The starting design is a 63-residue minibinder directed at a type 11 methyltransferase from Actinomycetes. Every structure and binding outcome described here comes from computation, and none has been measured.

Target sequence: MKAAEVLRPGGRLAAFWHVFEPPPIVAENLAAVYRRLIPGFPPRESGPRKPALDGYRPLLARAAGGIREAGAFGESEEWRFGWQRFYTRDEWLDQMPTSGILTRLPPDALSEVLAEAGAAIDGIGGGFTMAYVTVVVTAARL

Starting design: SILIKEFKDPDGKPDIVLAALDGPIINKEIIKKILKRLAEMDGAKEAVLYYGNDTYEFKIELD

In silico complex, binder last:
């Protein structure tokens, strides 16, 4: 990690990303589209729905471990910031091609996923509020 | 994985380096909250945000 070469001694590194927490009805409807249309999309899990943050635990562990292994930083801290954003159907569809598993789809497959996701959003009212948690991992340079 | 770019600063190295690890979702209010909390811990005055291929330099004043 080259962050220590950029920071002054005593400075602080922070890295962040955003975790999605869609409303359950939205999550269920979009996941059904993905399961039909995206090869290898995970099957529906049995039991209670897990918070999205649980799926990000390995990423958090890797970030904290990478900082620690660099040897130039003190103990890491984790911070979380909650926020929300309303998306119309079209606003959500516009950003879908830039994220996750969808970035690797051929154009025809992507178009079909977008059409089916749009229909699913129309069926729940044409828009929805996404809840986000921004997760920060931070450590001081020694 | 963390995306870090080298910072060119003619006056020195920054007090804070903040790096976005995912795509284009931007919330300026959350970035301000992160920077404020970081600055309050260390009394920092200068921060650099790395976001994709872009670099943003901030000067920070604590109220």
């Amino acid at each position: 990690m080259k962050a220590a070469e950029v920071l002054r001694p005593g400075g602080r590194l922070a890295a962040f990303w955003h975790v999605f927490e869609p409303p359950p009805i939205v999550a269920e409807n979009l996941a059904a589209v993905y399961r039909r249309l995206i090869p290898g999309f995970p099957p529906r899990e049995s039991g209670p729905r897990k918070p999205a943050l649980d799926g990000y635990r390995p990423l958090l562990a890797r970030a904290a471990g990478g900082i620690r292994e660099a040897g130039a930083f003190g103990e890491s801290e984790e911070w979380r910031f909650g926020w929300q954003r309303f998306y119309t159907r079209d606003e959500w569809l516009d950003q879908m091609p830039t994220s996750g598993i969808l970035t690797r789809l051929p154009p025809d497959a992507l178009s079909e996923v977008l059409a089916e996701a749009g229909a699913a959003i129309d069926g729940i009212g044409g828009g929805f509020t996404m809840a986000y948690v921004t997760v920060v991992v931070t450590a001081a340079r020694l | 994985s963390i995306l870090i770019k080298e910072f060119k600063d003619p006056d020195g190295k920054p007090d804070i380096v903040l790096a976005a690890l995912d795509g284009p979702i931007i919330n300026k209010e959350i970035i301000k909250k992160i920077l404020k909390r970081l600055a309050e811990m260390d009394g920092a005055k200068e921060a650099v945000l790395y976001y994709g291929n872009d670099t943003y330099e901030f000067k920070i004043e604590l109220d």

The binder's second strand pairs with a target strand, with V17 and A19 making backbone hydrogen bonds to target R12, A14 and F16. Its first helix lies across the target's sheet, against the aromatic residues F16, W79, F81 and W83. Binder D15 and D42 form salt bridges with target R8 and R12, respectively. This design is the first lead, and each round modifies the current lead.

## Round 1: P14N and L18G

The P14N, L18G variant is predicted to perform worse than the current lead. Binder P14 rests on target V6, and L18 covers target A14 and F16, but the variant cannot be placed reliably. Lost packing and a more flexible backbone may both contribute.

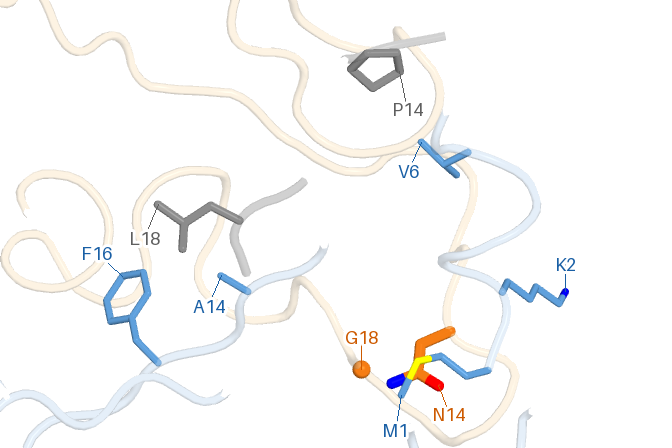
P14N and L18G, overlaid on the earlier pose near target V6, A14 and F16, with old side chains gray, new ones orange and target residues blue. Dashes in these pictures mark polar contacts in a single prediction; the text goes by what most predictions agree on, which may be fewer bonds.

## Round 2: R37W

For R37W, predicted binding is down. Binder R37 lies against target W79, whereas the variant has no dependable pose. A flexible, charged side chain may fit beside this ring better than a second bulky ring does.

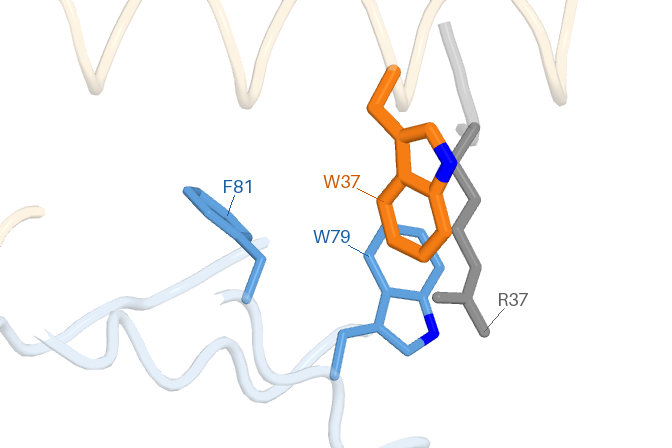
R37W beside target W79 and F81.

## Round 3: A20Q

A20Q seems to enhance predicted affinity and is carried forward. Both side chains touch target F16, and binder I30 loses its contact with target F81. Glutamine offers the F16 ring more surface, but the contacts do not clearly explain the gain.

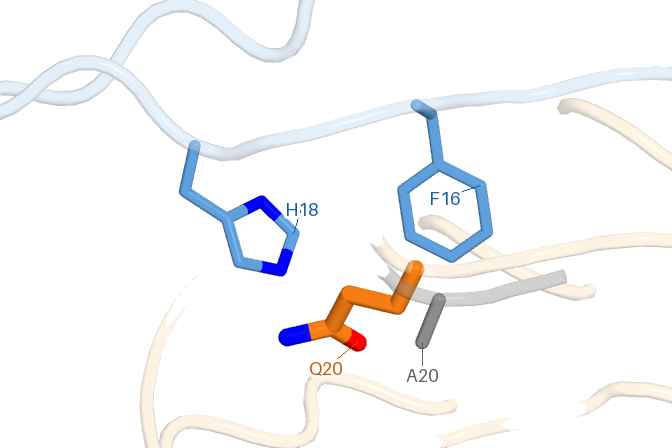
A20Q near target F16 and H18.

## Round 4: Q20I and I26H

The Q20I, I26H variant is expected to bind far less strongly than the current lead. Binder Q20 lies on target F16, while I26 only grazes target R85. The variant's placement is uncertain, leaving the cause unresolved.

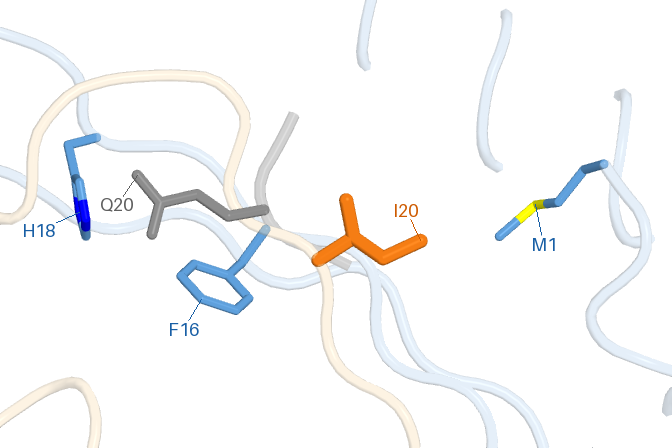
Q20I, overlaid on the earlier pose near target F16 and H18.

## Round 5: A19I and L21M

The A19I, L21M variant performs better in the predictions and becomes the current lead. Binder I19 keeps the strand's hydrogen bonds and adds packing against target L13 and A15. Binder M21 retains leucine's contacts with target A15 and W17 and also packs against F16.

Elsewhere, binder Y50 reaches target V6, and I25 loses its hydrogen bond to target H18. Fuller nonpolar packing along the strand plausibly explains the gain, though neither substitution can be credited alone.

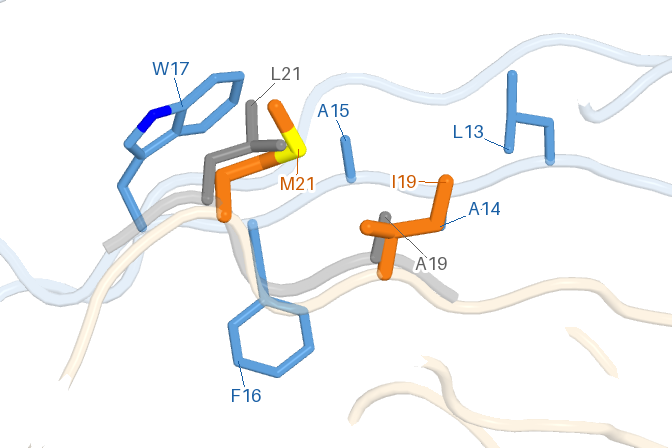
A19I and L21M along target L13 through W17.

## Round 6: I16L and L18F

With I16L and L18F, computed binding goes down. Binder L16 settles against target R12, which isoleucine only brushes, and F18 meets target A14 and F16 as leucine does. The helix gains some packing, while binder Y50 leaves target V6. These shifts give no clear reason for the decline.

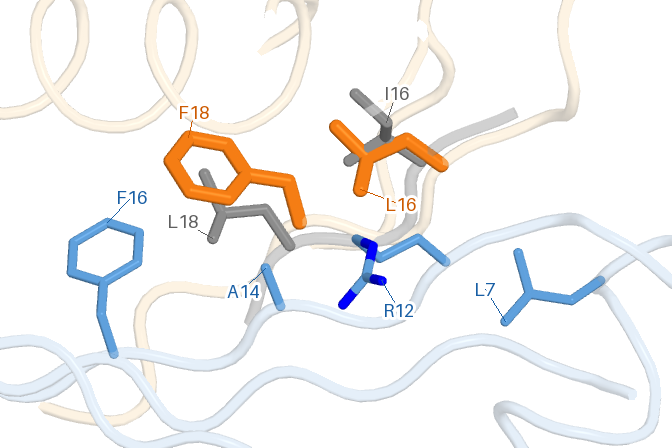
I16L and L18F near target L7, R12, A14 and F16.

## Round 7: I34Y

I34Y appears to diminish predicted affinity sharply. Binder I34 sits among target F16, F81 and V136. Tyrosine gives up F16, reaches target A14 and W79, and hydrogen-bonds to T138, while binder I25 and I26 lose contacts with target H18, W83 and R85. The larger ring probably displaces the binder, at a cost that its new hydrogen bond cannot repay.

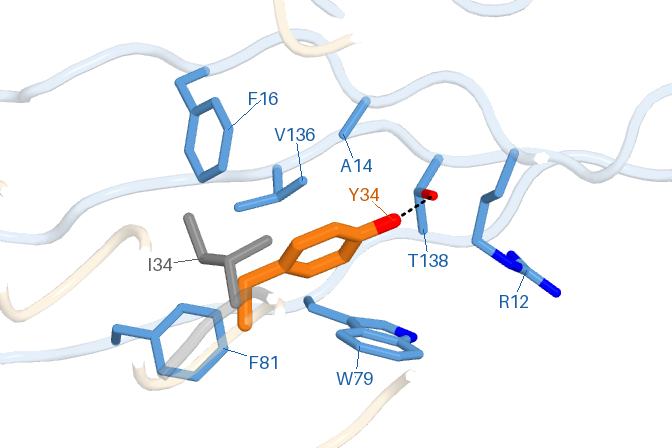
I34Y among target F16, W79, F81, V136 and T138.

## Round 8: Q20K and I26L

As modelled, the Q20K, I26L variant binds much less strongly than the current lead. Binder K20 stays on target F16 and adds H18. Binder L26 keeps the backbone bond to target R85 and gains H18 and Y132, while its neighbor I25 loses target W83 and Y132. Either the rearranged loop or the added positive charge could be responsible.

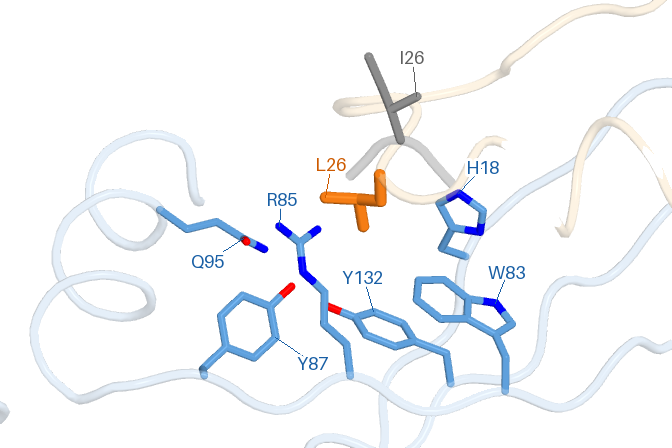
I26L near target H18, W83, R85 and Y132.

## Round 9: D15L and D22V

The D15L, D22V variant is predicted to perform far worse than the current lead. Binder L15 keeps its backbone bond to target R12 but cannot form aspartate's salt bridge with R8. Binder V22 loses both the packing against target W17 and the hydrogen bond to the H18 backbone. The aspartates likely help fasten the two ends of the paired strand through polar interactions that hydrocarbon side chains cannot supply.

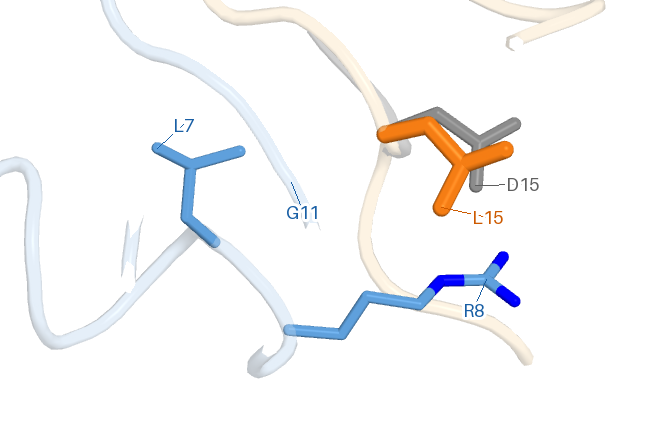
D15L near target L7, R8 and G11.

## Round 10: V17I and L38N

The prediction for V17I with L38N is that binding falls. Binder I17 keeps valine's contacts and adds target A3. Binder N38 still touches target R12 and W79 and gains hydrogen bonds to R12 and T138, but binder L18 leaves target A14 and F16. The new bonds may not offset this lost packing and the cost of stripping water from an amide.

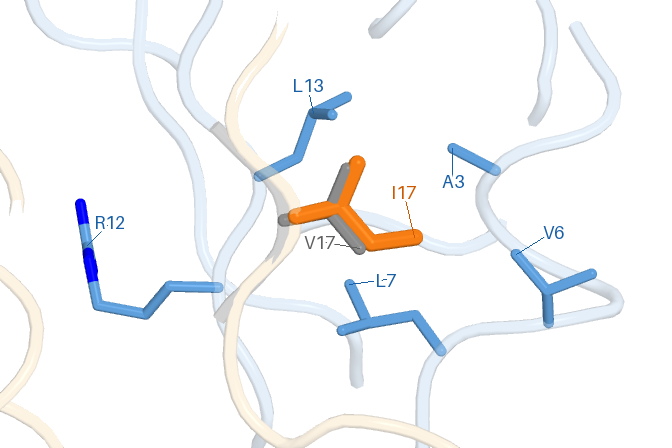
V17I among target A3, V6, L7 and L13.

## Round 11: D15N and L18Y

Together, D15N and L18Y seem to reduce computed affinity greatly. Asparagine removes the charge that pairs with target R8, and tyrosine adds bulk where leucine meets target A14 and F16. Either could be harmful, but no reliable pose emerges to show how.

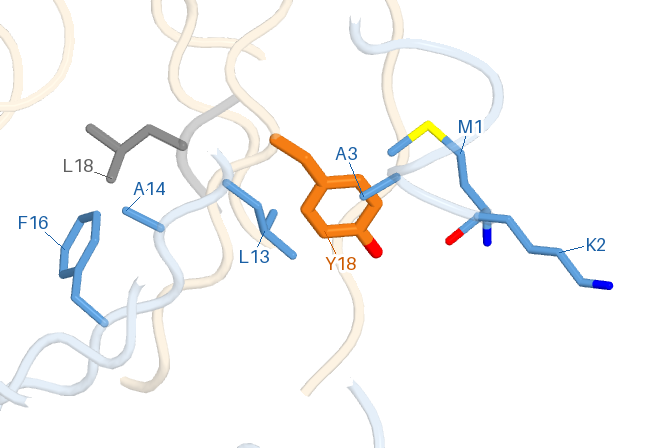
L18Y, overlaid on the earlier pose near target L13, A14 and F16.

## Round 12: Q20K and K33L

The Q20K, K33L variant is expected to bind less strongly than the current lead. Binder positions 20 and 33 still touch target F16 and F81, respectively, so the contacts do not explain the loss. Q20K also features in round 8, which casts suspicion on it without isolating its effect.

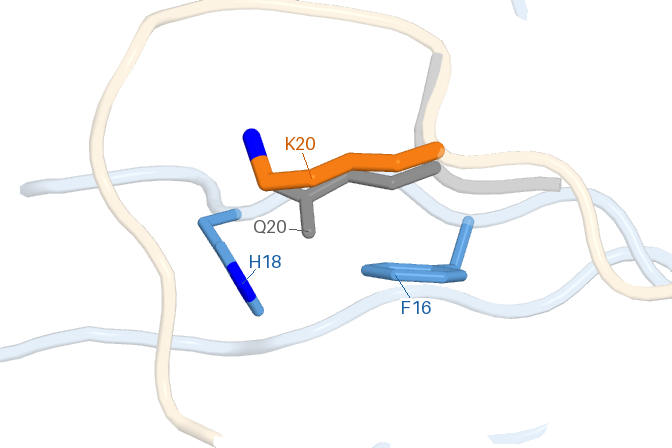
Q20K near target F16 and H18.

## Round 13: R37K and M41S

The R37K, M41S variant fares worse than the current lead in the predictions. Binder K37 stays against target W79, but S41 loses methionine's contact with that ring. Binder L18 and I25 also lose packing. Serine is probably too short and polar to cover the tryptophan, although lysine may share the blame.

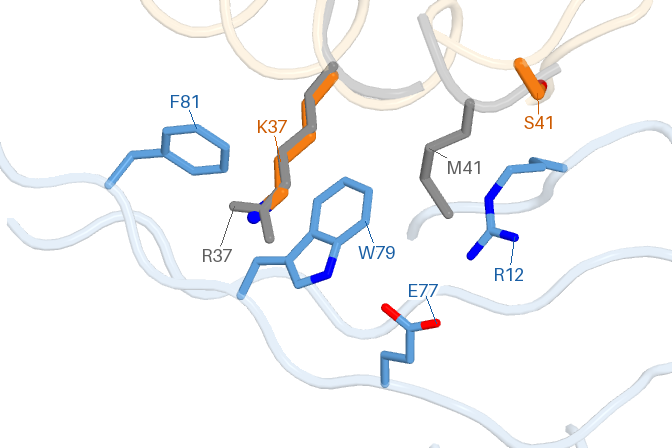
R37K and M41S near target R12, E77 and W79.

## Round 14: I19L

For I19L, predicted binding is flat, and the current lead keeps isoleucine. Leucine preserves the backbone bonds and the packing against target L13 and A15. Despite some shifts elsewhere, this site appears to accept either branching pattern.

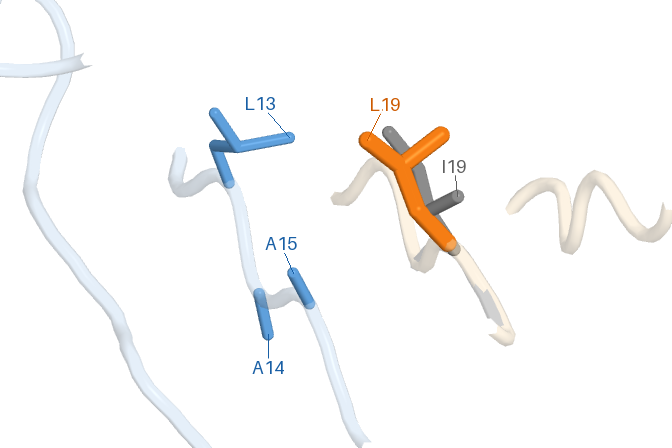
I19L beside target L13, A14 and A15.

## Round 15: K13E and L49I

K13E with L49I seems to lower predicted affinity. Binder K13 lies along target V6, L7 and R8, close to the like charge of R141. Glutamate removes that possible repulsion but retains only the R8 contact, and binder I49 loses leucine's hold on target F16. Lost packing may outweigh any electrostatic benefit.

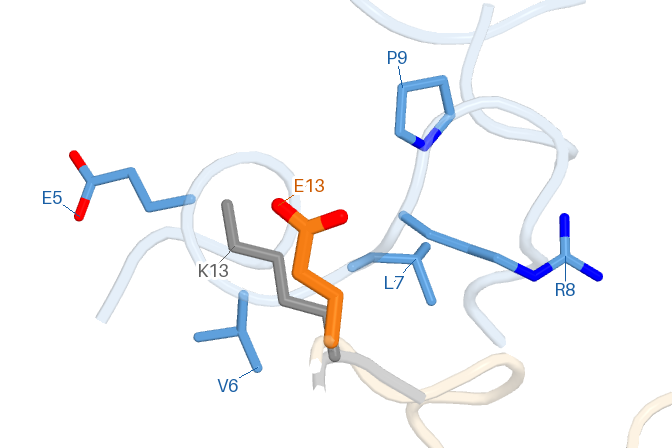
K13E near target V6, L7 and R8.

## Round 16: I30T

As modelled, the I30T variant binds less strongly than the current lead. Binder I30 touches target W83 and T134, whereas threonine keeps only T134. Binder I25 and I26 also lose contacts with target H18, W83 and R85. The larger, nonpolar isoleucine likely helps seat both the helix and the preceding loop.

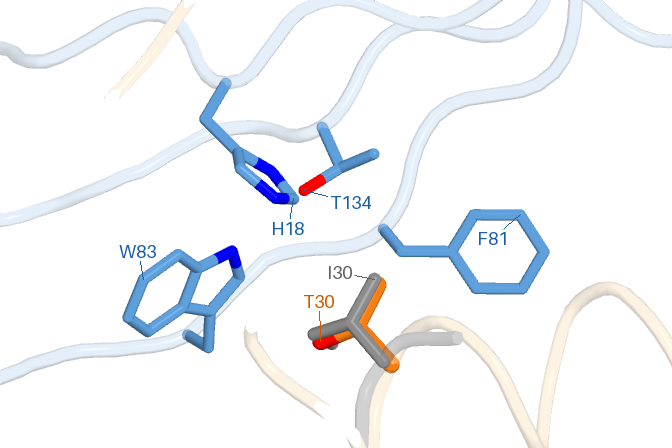
I30T near target F81, W83 and T134.

## Round 17: N53G and L62P

The N53G, L62P variant is predicted to outperform the current lead and replaces it. Neither position makes lasting contact with the target before or after, and binder Y50 loses target V6, so the interface does not explain the gain. Glycine in a loop or proline in the fourth strand might act through the binder's own conformation.

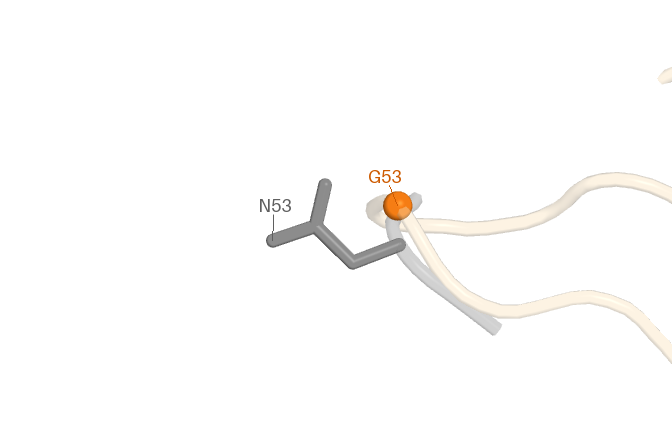
N53G, with no target residue close enough to draw.

## Round 18: K13P and V17L

With K13P and V17L, computed binding drops. Binder P13 touches and hydrogen-bonds to target R8, but gives up lysine's bond to the E5 backbone and its packing against V6 and L7. Binder L17 adds target A3 and V6, while I25 and I26 lose contacts with target H18, Y132 and R85. Losses in both loops may outweigh the extra packing on the strand.

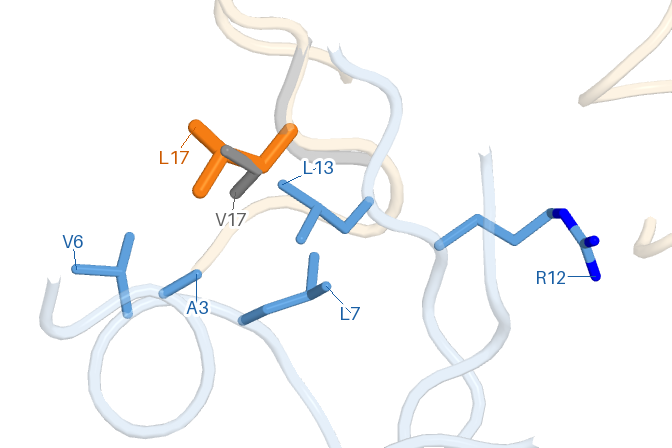
V17L among target A3, V6, L7 and L13.

## What the target favors

The best design carries A19I, A20Q, L21M, N53G and L62P, and is predicted to bind far better than the start, with a confidently modelled interface.

Final design: SILIKEFKDPDGKPDIVLIQMDGPIINKEIIKKILKRLAEMDGAKEAVLYYGGDTYEFKIEPD

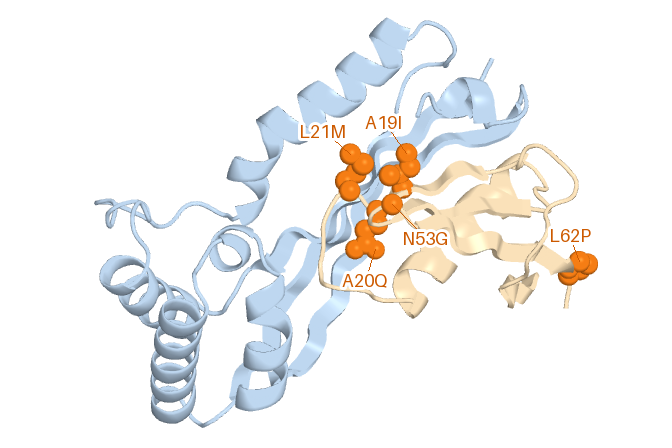
The final complex, with the target pale blue, the binder pale orange and the substituted side chains as orange spheres.

The predictions favor a binder strand paired with target R12 through F16 and backed by nonpolar side chains: valine at binder position 17, leucine at 18, isoleucine or leucine at 19, and methionine at 21. Glutamine is preferred at 20. In the flanking loops, they favor lysine at 13, isoleucines at 25 and 26, and aspartates at 15 and 22 for target R8 and the H18 backbone.

On the helix, the predictions favor isoleucines at 30 and 34, with R37, L38 and M41 covering target W79. Away from the interface, binder G53 and P62 are favored as a pair.

The clearest things to avoid, each tested alone, are a large aromatic ring at binder position 34 or 37 and a small polar residue at 30. Removing the loop aspartates or replacing L18 also looks unfavorable, although that evidence comes only from paired substitutions. Added contacts or hydrogen bonds are not enough in themselves, and the predictions generally disfavor those that come at the expense of existing packing.